# Designing a minibinder for an Acidobacteriota peptidoglycan-binding protein

The starting design was an 89-residue minibinder that laid its first helix across a peptidoglycan-binding protein from Acidobacteriota, possibly a single domain of that protein.

Starting design: SSMSEKEAKEQIALLKDAVEMLRAEIVSFAREGKDSMEEEMEETLNVIGLLIETLEEIAKEHPKFAKEIKKILKQFKEIEKDLKKIKNS

Target: MTAQKMLKGKNFYAGEETGKLDDATRDGLKKYQEANGLKVTGTLNQVTLEKMGIALTDKQKENAAMDSQ

Co-folded model of the target and the binder:
Amino acid sequence: MTAQKMLKGKNFYAGEETGKLDDATRDGLKKYQEANGLKVTGTLNQVTLEKMGIALTDKQKENAAMDSQ
Amino acid sequence: SSMSEKEAKEQIALLKDAVEMLRAEIVSFAREGKDSMEEEMEETLNVIGLLIETLEEIAKEHPKFAKEIKKILKQFKEIEKDLKKIKNS
């Protein structure tokens, strides 16, 4: 099962299963970000992962905040 | 904190979606070139690392999913390798 097929089922993708999968997948991510009040970057970032419900540990979140030191 | 078996299954499905989104990002990086997207590539490498850690934790706490998770981890590691090649080319 392709990601294109799964995204169609989630209403984030309207393209064909062709060489355009990557453009349509990125557009779907941008629409998801917009619908959820996130910065529309078309890229997966930590805030987007958290909004999707991906379980990041408190340690992972803390390390990212402290990494600039 | 541990998650239930149901929650683990849901996380695995979300992480499969993330694989395909990352594949799309890698293609964009390859087309635009490493010099114009360096910050985005660094952020994406960081994200891949976070997702690998999450999958490894799920496999550790829910051994019944370990084989399925190993397949997903292979995809994340392949994407990570491809991104490093683009970044260093």

All structures and binding outcomes here were computed, and none was measured.

Binder L14, L15, M21, L22, V47 and L51 covered a hydrophobic patch formed by target L44, L49, M52 and I54. Binder Q11, E25 and T54 hydrogen-bonded to exposed target backbone. At one edge, binder S28 and R31 met target R26 and D23, and at another, binder L50 and E53 met target Q60.

Each step edited the template, meaning the best design up to that point. Edited positions always belong to the binder.

## 1. Positions 20, 25 and 50

Carrying E to N at position 20, E to V at position 25 and L to N at position 50, the modelled complex appeared about as stable as the template's. Position 20 lost a faint contact with target T25. V25 still rested on target T43 but could not make the glutamate's hydrogen bond to the target L44 backbone. N50 kept its contacts with target Q60 and added a hydrogen bond to target Q46. Loss and gain may have cancelled, and the template stayed.

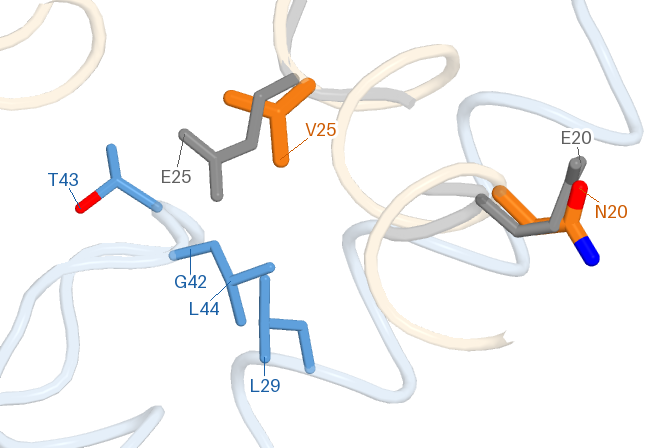
E to V at position 25 and E to N at position 20 near target L29, G42, T43 and L44, with the old binder laid onto the new pose (old side chains gray, new ones orange, target residues blue). Each close-up shows one of several predicted models, with close polar atoms joined by dashes; the text counts only contacts that most of the models share.

## 2. Positions 14, 28 and 53

The variant with L to Y at position 14, S to N at position 28 and E to Q at position 53 was predicted to bind less strongly than the template, and was dropped. L14 had lain against target G53 and I54, while S28 and E53 had hydrogen-bonded to target R26 and Q60 respectively. The variant could not be placed reliably on the target. Tyrosine may have been too bulky for the leucine's site, but any of the edits could have been responsible.

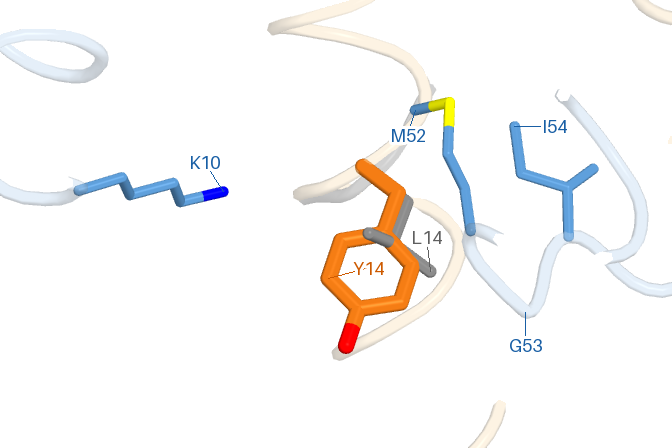
L to Y at position 14 near target K10, M52, G53 and I54, with the variant laid onto the earlier design's pose.

## 3. Position 57

Once the binder acquired E to R at position 57, the complex was expected to be more stable. The glutamate had made no lasting target contact. The arginine hydrogen-bonded to the backbone of target A55 and lay against target T57, although binder L15 lost contact with target I54. Arginine's reach and its ability to donate hydrogen bonds to a backbone carbonyl probably explained the gain. This variant became the template.

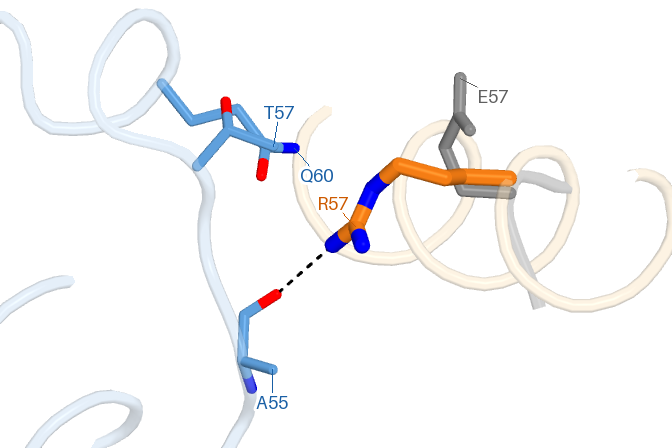
E to R at position 57, with target A55, T57 and Q60.

## 4. Positions 14 and 57

For L to Q at position 14 with R to L at position 57, the computed binding was much weaker. No dependable binding arrangement emerged, and the variant was discarded. Glutamine put a polar group where leucine had covered target G53 and I54, and leucine at 57 had no side-chain donor for the target A55 backbone. Either change, or both, could have caused the drop.

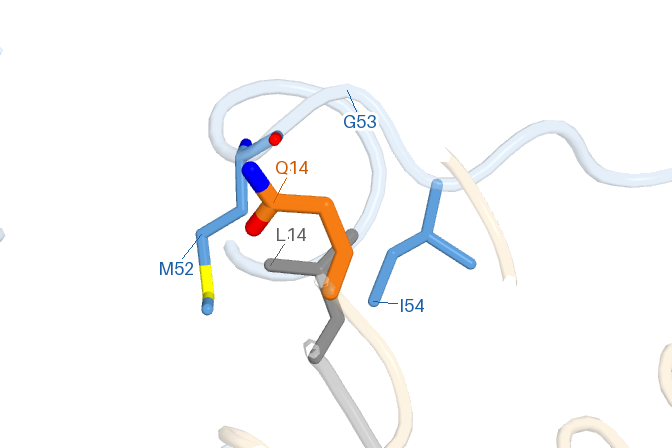
L to Q at position 14, with target M52, G53 and I54.

## 5. Positions 25 and 43

With E to I at position 25 and E to R at position 43, the predicted complex looked about as stable as the template's, which was retained. Like valine earlier, I25 touched target T43 without the hydrogen bond to target L44. E43 had leaned on target N45, whereas R43 only brushed target N45, S68 and Q69. The binder shifted, bringing its L50 against target A64 and its T54 into a hydrogen bond with target Q60, which perhaps offset the losses.

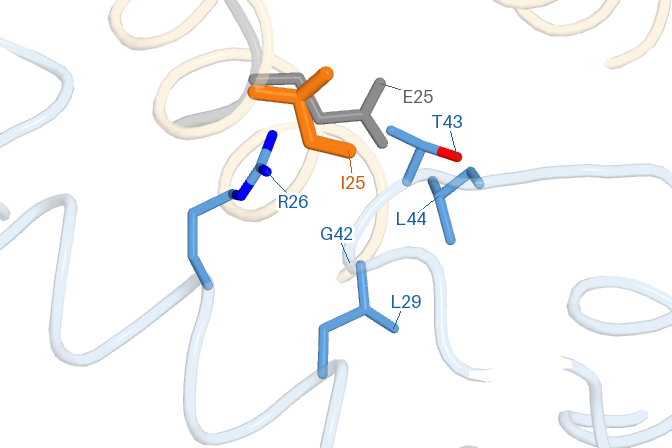
E to I at position 25 near target R26, L29, G42, T43 and L44, with the old binder laid onto the new pose.

## 6. Position 47

In the model, the variant with V to A at position 47 seemed to bind about as strongly as the template. Valine had touched target L44, N45 and L49, and alanine reached only N45. Elsewhere, binder L15 regained target I54 and binder E40 met target T43. The extra bulk of valine appeared dispensable, but the edit was not adopted here.

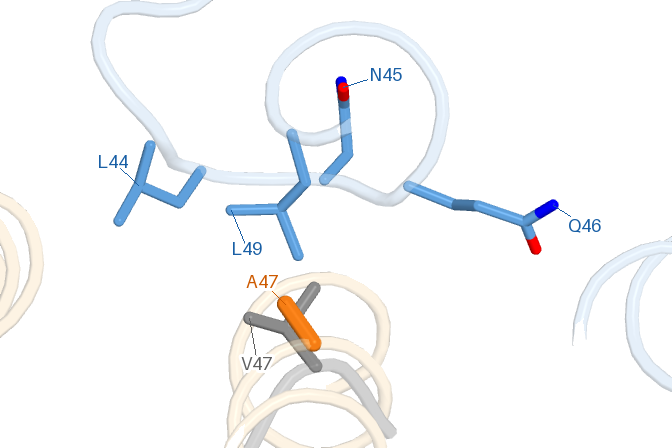
V to A at position 47, with target L44, N45, Q46 and L49.

## 7. Positions 47 and 50

Given V to S at position 47 and L to S at position 50, the complex was expected to be less stable. S47 hydrogen-bonded to the target L44 backbone and S50 to target Q46. However, the valine's packing was gone, as was the leucine's against target Q46, L56 and Q60, and binder R57 came away from target T57. The new hydrogen bonds apparently did not repay the lost nonpolar contact. Neither edit was kept.

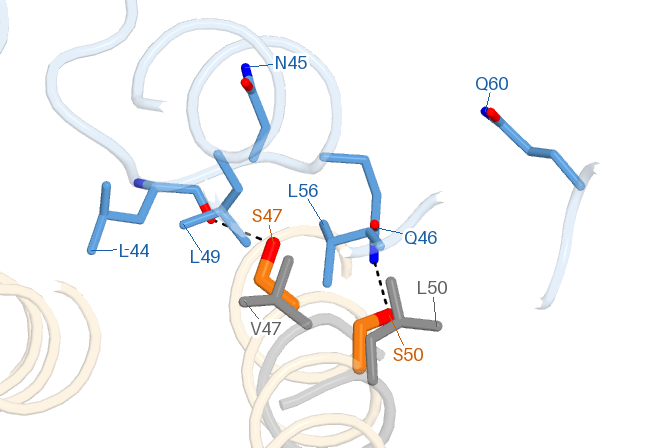
V to S at position 47 and L to S at position 50, with target L44, N45, Q46, L49, L56 and Q60.

## 8. Position 43

Computed binding was essentially unaltered by E to D at position 43. The shorter aspartate no longer reached target N45, which suggested that the glutamate's contact there was worth little. The template was left as it was.

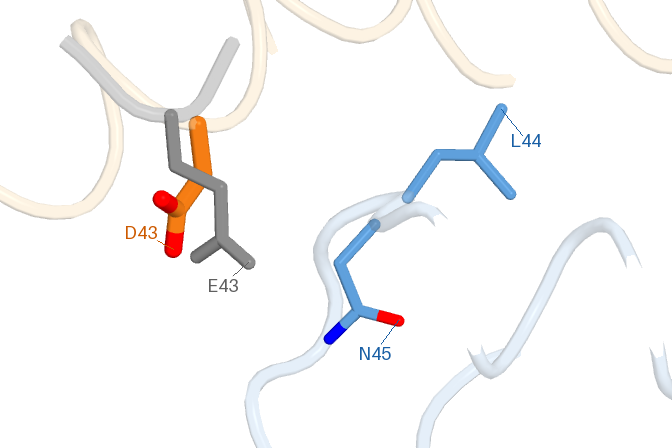
E to D at position 43, with target L44 and N45.

## 9. Positions 28 and 43

Carrying S to I at position 28 and E to G at position 43, the modelled complex appeared more stable than the template's. I28 gave up the serine's hydrogen bond to target R26 but still lay against that residue, whose long nonpolar stem can accommodate an aliphatic neighbor. G43 made no persistent contact. The binder shifted, and its E32 formed a salt bridge with target R26, though its R31 also came near that positive charge. The gain could not be assigned to one edit, and both were carried forward.

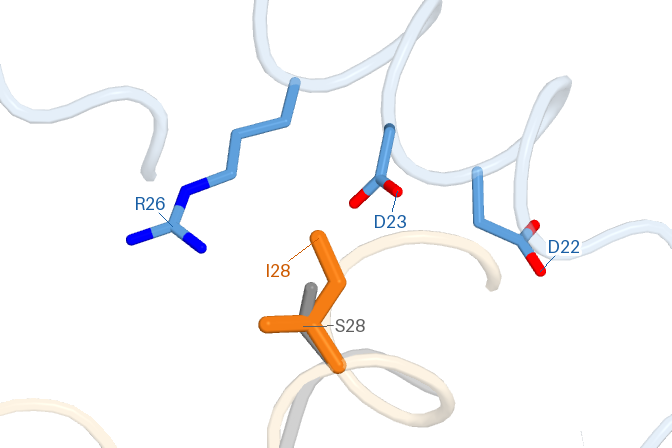
S to I at position 28 near target D22, D23 and R26, with the old binder laid onto the new pose.

## 10. Position 47

On the new template, the variant with V to A at position 47 was predicted to bind more strongly, and it took over as the template. Alanine lost the valine's contact with target L44 but this time held both N45 and L49. Binder L15 met target I54, binder E25 settled against target L44, and binder E39 formed a salt bridge with target K39. The same edit had been neutral in step 6, so the smaller side chain may have helped only after the binder had shifted.

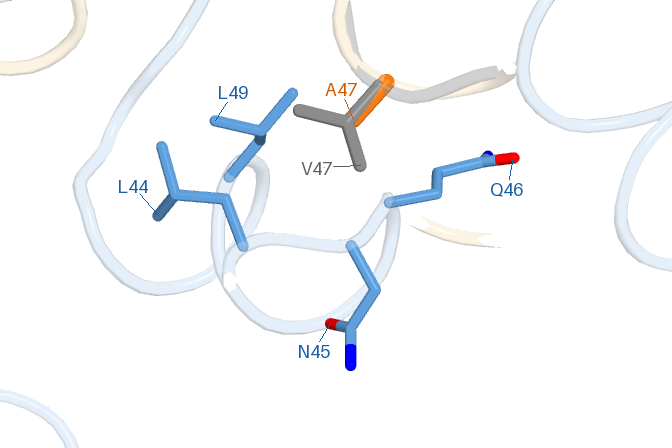
V to A at position 47, with target L44, N45, Q46 and L49.

## 11. Position 50

If the binder took L to Q at position 50, the complex was expected to be about as stable as before. Glutamine preserved the packing on target Q46 and L56 and the backbone hydrogen bond to target Q60. It no longer packed against Q60, but added a hydrogen bond to Q46. The site seemed to tolerate a polar side chain of similar length. The template kept its leucine.

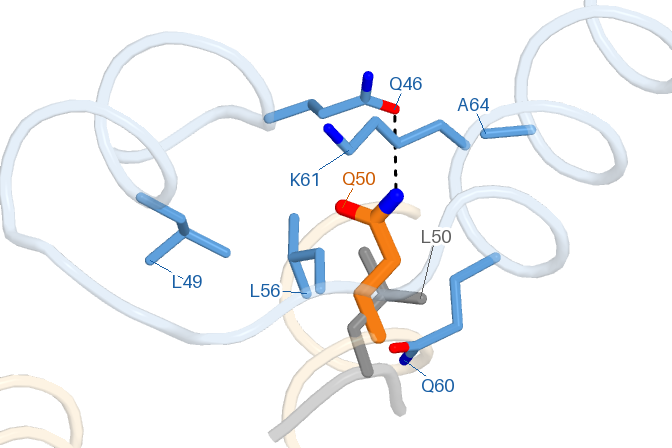
L to Q at position 50, with target Q46, L49, L56, Q60, K61 and A64.

## 12. Positions 17, 21 and 43

Tighter binding was computed for D to A at position 17, M to I at position 21 and G to A at position 43 together. D17 had no stable partner, whereas A17 rested on target A3. I21 also reached target A3 and kept target L44, giving up the methionine's contacts with target T25 and M52. A43, like glycine, only grazed target L44 and N45, and the salt bridge from binder E39 disappeared. The new nonpolar contact around target A3 was a plausible source of the gain. All three edits entered the template.

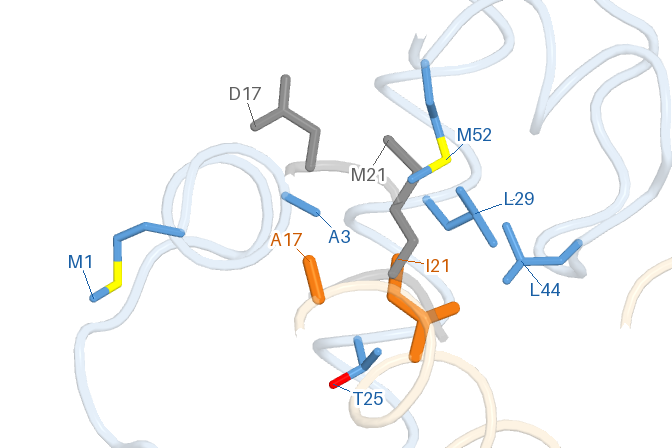
M to I at position 21 and D to A at position 17, with target M1, A3, T25, L29, L44 and M52.

## 13. Positions 16 and 43

With K to T at position 16 and A to G at position 43, the modelled complex was about as stable as the template's. Position 16 stayed clear of the target, and position 43 remained at the fringe of target L44 and N45. Binder A17 lost target A3 at no evident cost, a hint that this contact was not essential. The edits were set aside.

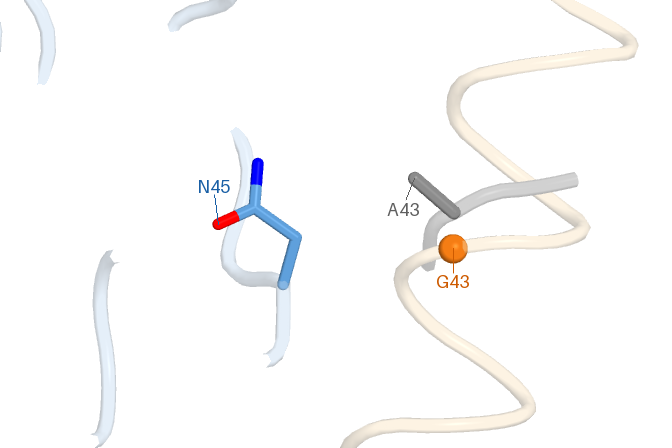
A to G at position 43, with target N45.

## 14. Positions 13 and 43

The variant with A to K at position 13 and A to G at position 43 seemed, by prediction, to bind about as strongly as the template, which stayed in place. K13 lost the alanine's slight contact with target M1, G43 again skimmed target L44 and N45, and the salt bridge between binder E39 and target K39 returned. Together with step 13, this suggested that alanine at 43 had contributed little in step 12.

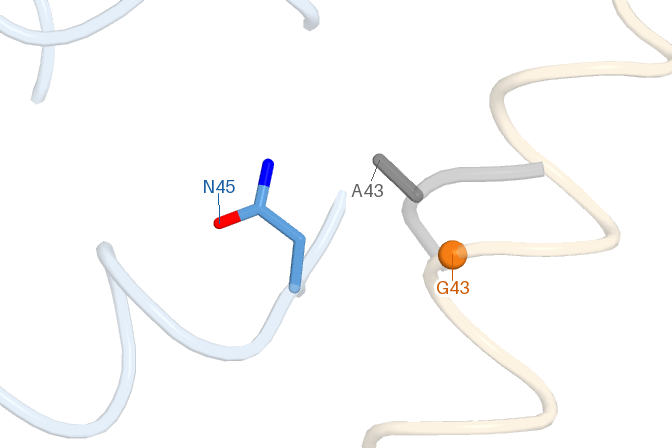
A to G at position 43, with target N45.

## 15. Positions 3, 25 and 47

Once the binder acquired M to L at position 3, E to R at position 25 and A to H at position 47, the complex was expected to be far less stable. The binder sat differently on the target. R25 left target T43 and L44 for the backbone of target G53, and H47 left target N45 and L49 for target Y32 and M52. Position 3, in a loop, lost a marginal contact with target A55. Larger side chains at 25 and 47 probably did not fit the original arrangement, though their effects were not separated. The variant was dropped.

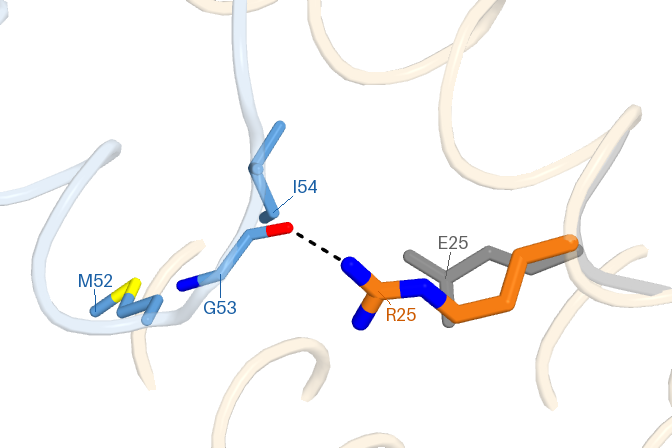
E to R at position 25 near target M52, G53 and I54, with the old binder laid onto the new pose.

## 16. Positions 50 and 71

Computed binding was weaker for L to I at position 50 with K to S at position 71, and neither edit was retained. I50 still touched target Q46 and Q60 and gained target L49, but lost target L56 and the backbone hydrogen bond to Q60. Binder A17 also left target A3. Isoleucine branches close to the backbone and may have fitted less well than leucine or glutamine. Position 71, in the second helix, made no target contact in either form, but an indirect effect remained possible.

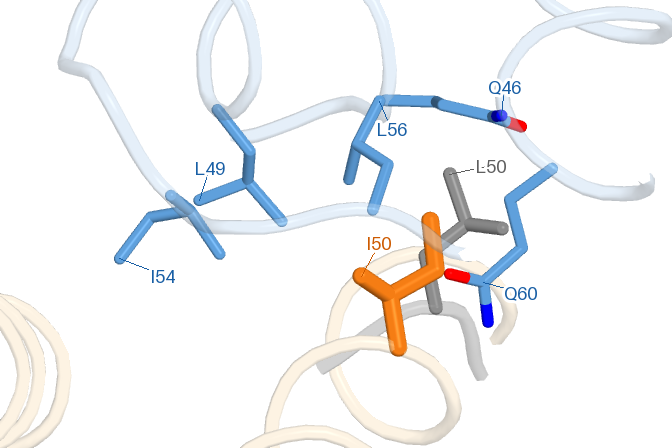
L to I at position 50, with target Q46, L49, I54, L56 and Q60.

## The best design and what the target wants

The best design came from step 12. It had a confidently modelled interface and was predicted to bind far more strongly than the start. It carried D to A at position 17, M to I at position 21, S to I at position 28, E to A at position 43, V to A at position 47 and E to R at position 57.

Final design: SSMSEKEAKEQIALLKAAVEILRAEIVIFAREGKDSMEEEMEATLNAIGLLIETLERIAKEHPKFAKEIKKILKQFKEIEKDLKKIKNS

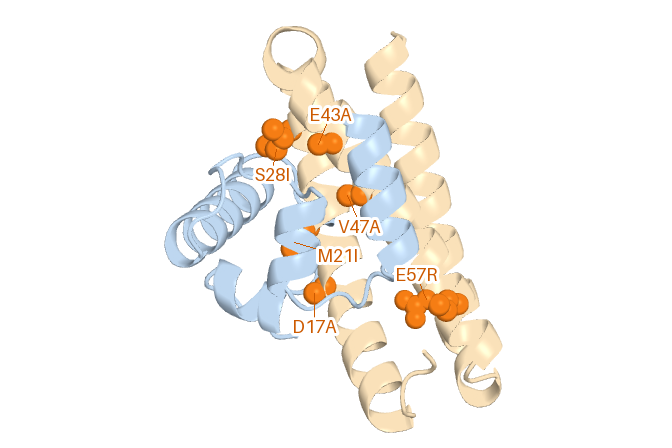
The whole final complex, with the target pale blue, the binder pale orange and the side chains that differ from the start as orange spheres.

The predictions favored aliphatic side chains over the target's hydrophobic patch: binder L14, L15 and L51 on target I54, binder I21 and L22 on target L44, and a small binder A47 against target N45 and L49. Around this core they favored hydrogen bonds to target backbone, most clearly from binder R57 to target A55. Binder Q11, never edited, bonded to target G53 and A55. Binder E25 bonded to target L44, although variants with valine or isoleucine there held level.

At the edges, the best model placed binder I28 on target D22, D23 and R26, with salt bridges from binder R31 to target D23 and from binder E32 to target R26. Binder position 50 accepted leucine or glutamine beside target Q46, L56 and Q60, and position 43 tolerated varied side chains.

The changes to avoid were seen only in combinations, so each remained a suspect rather than a proven cause. The predictions disfavored variants with tyrosine or glutamine at binder position 14, leucine at 57, serine at both 47 and 50, isoleucine at 50, or arginine at 25 together with histidine at 47.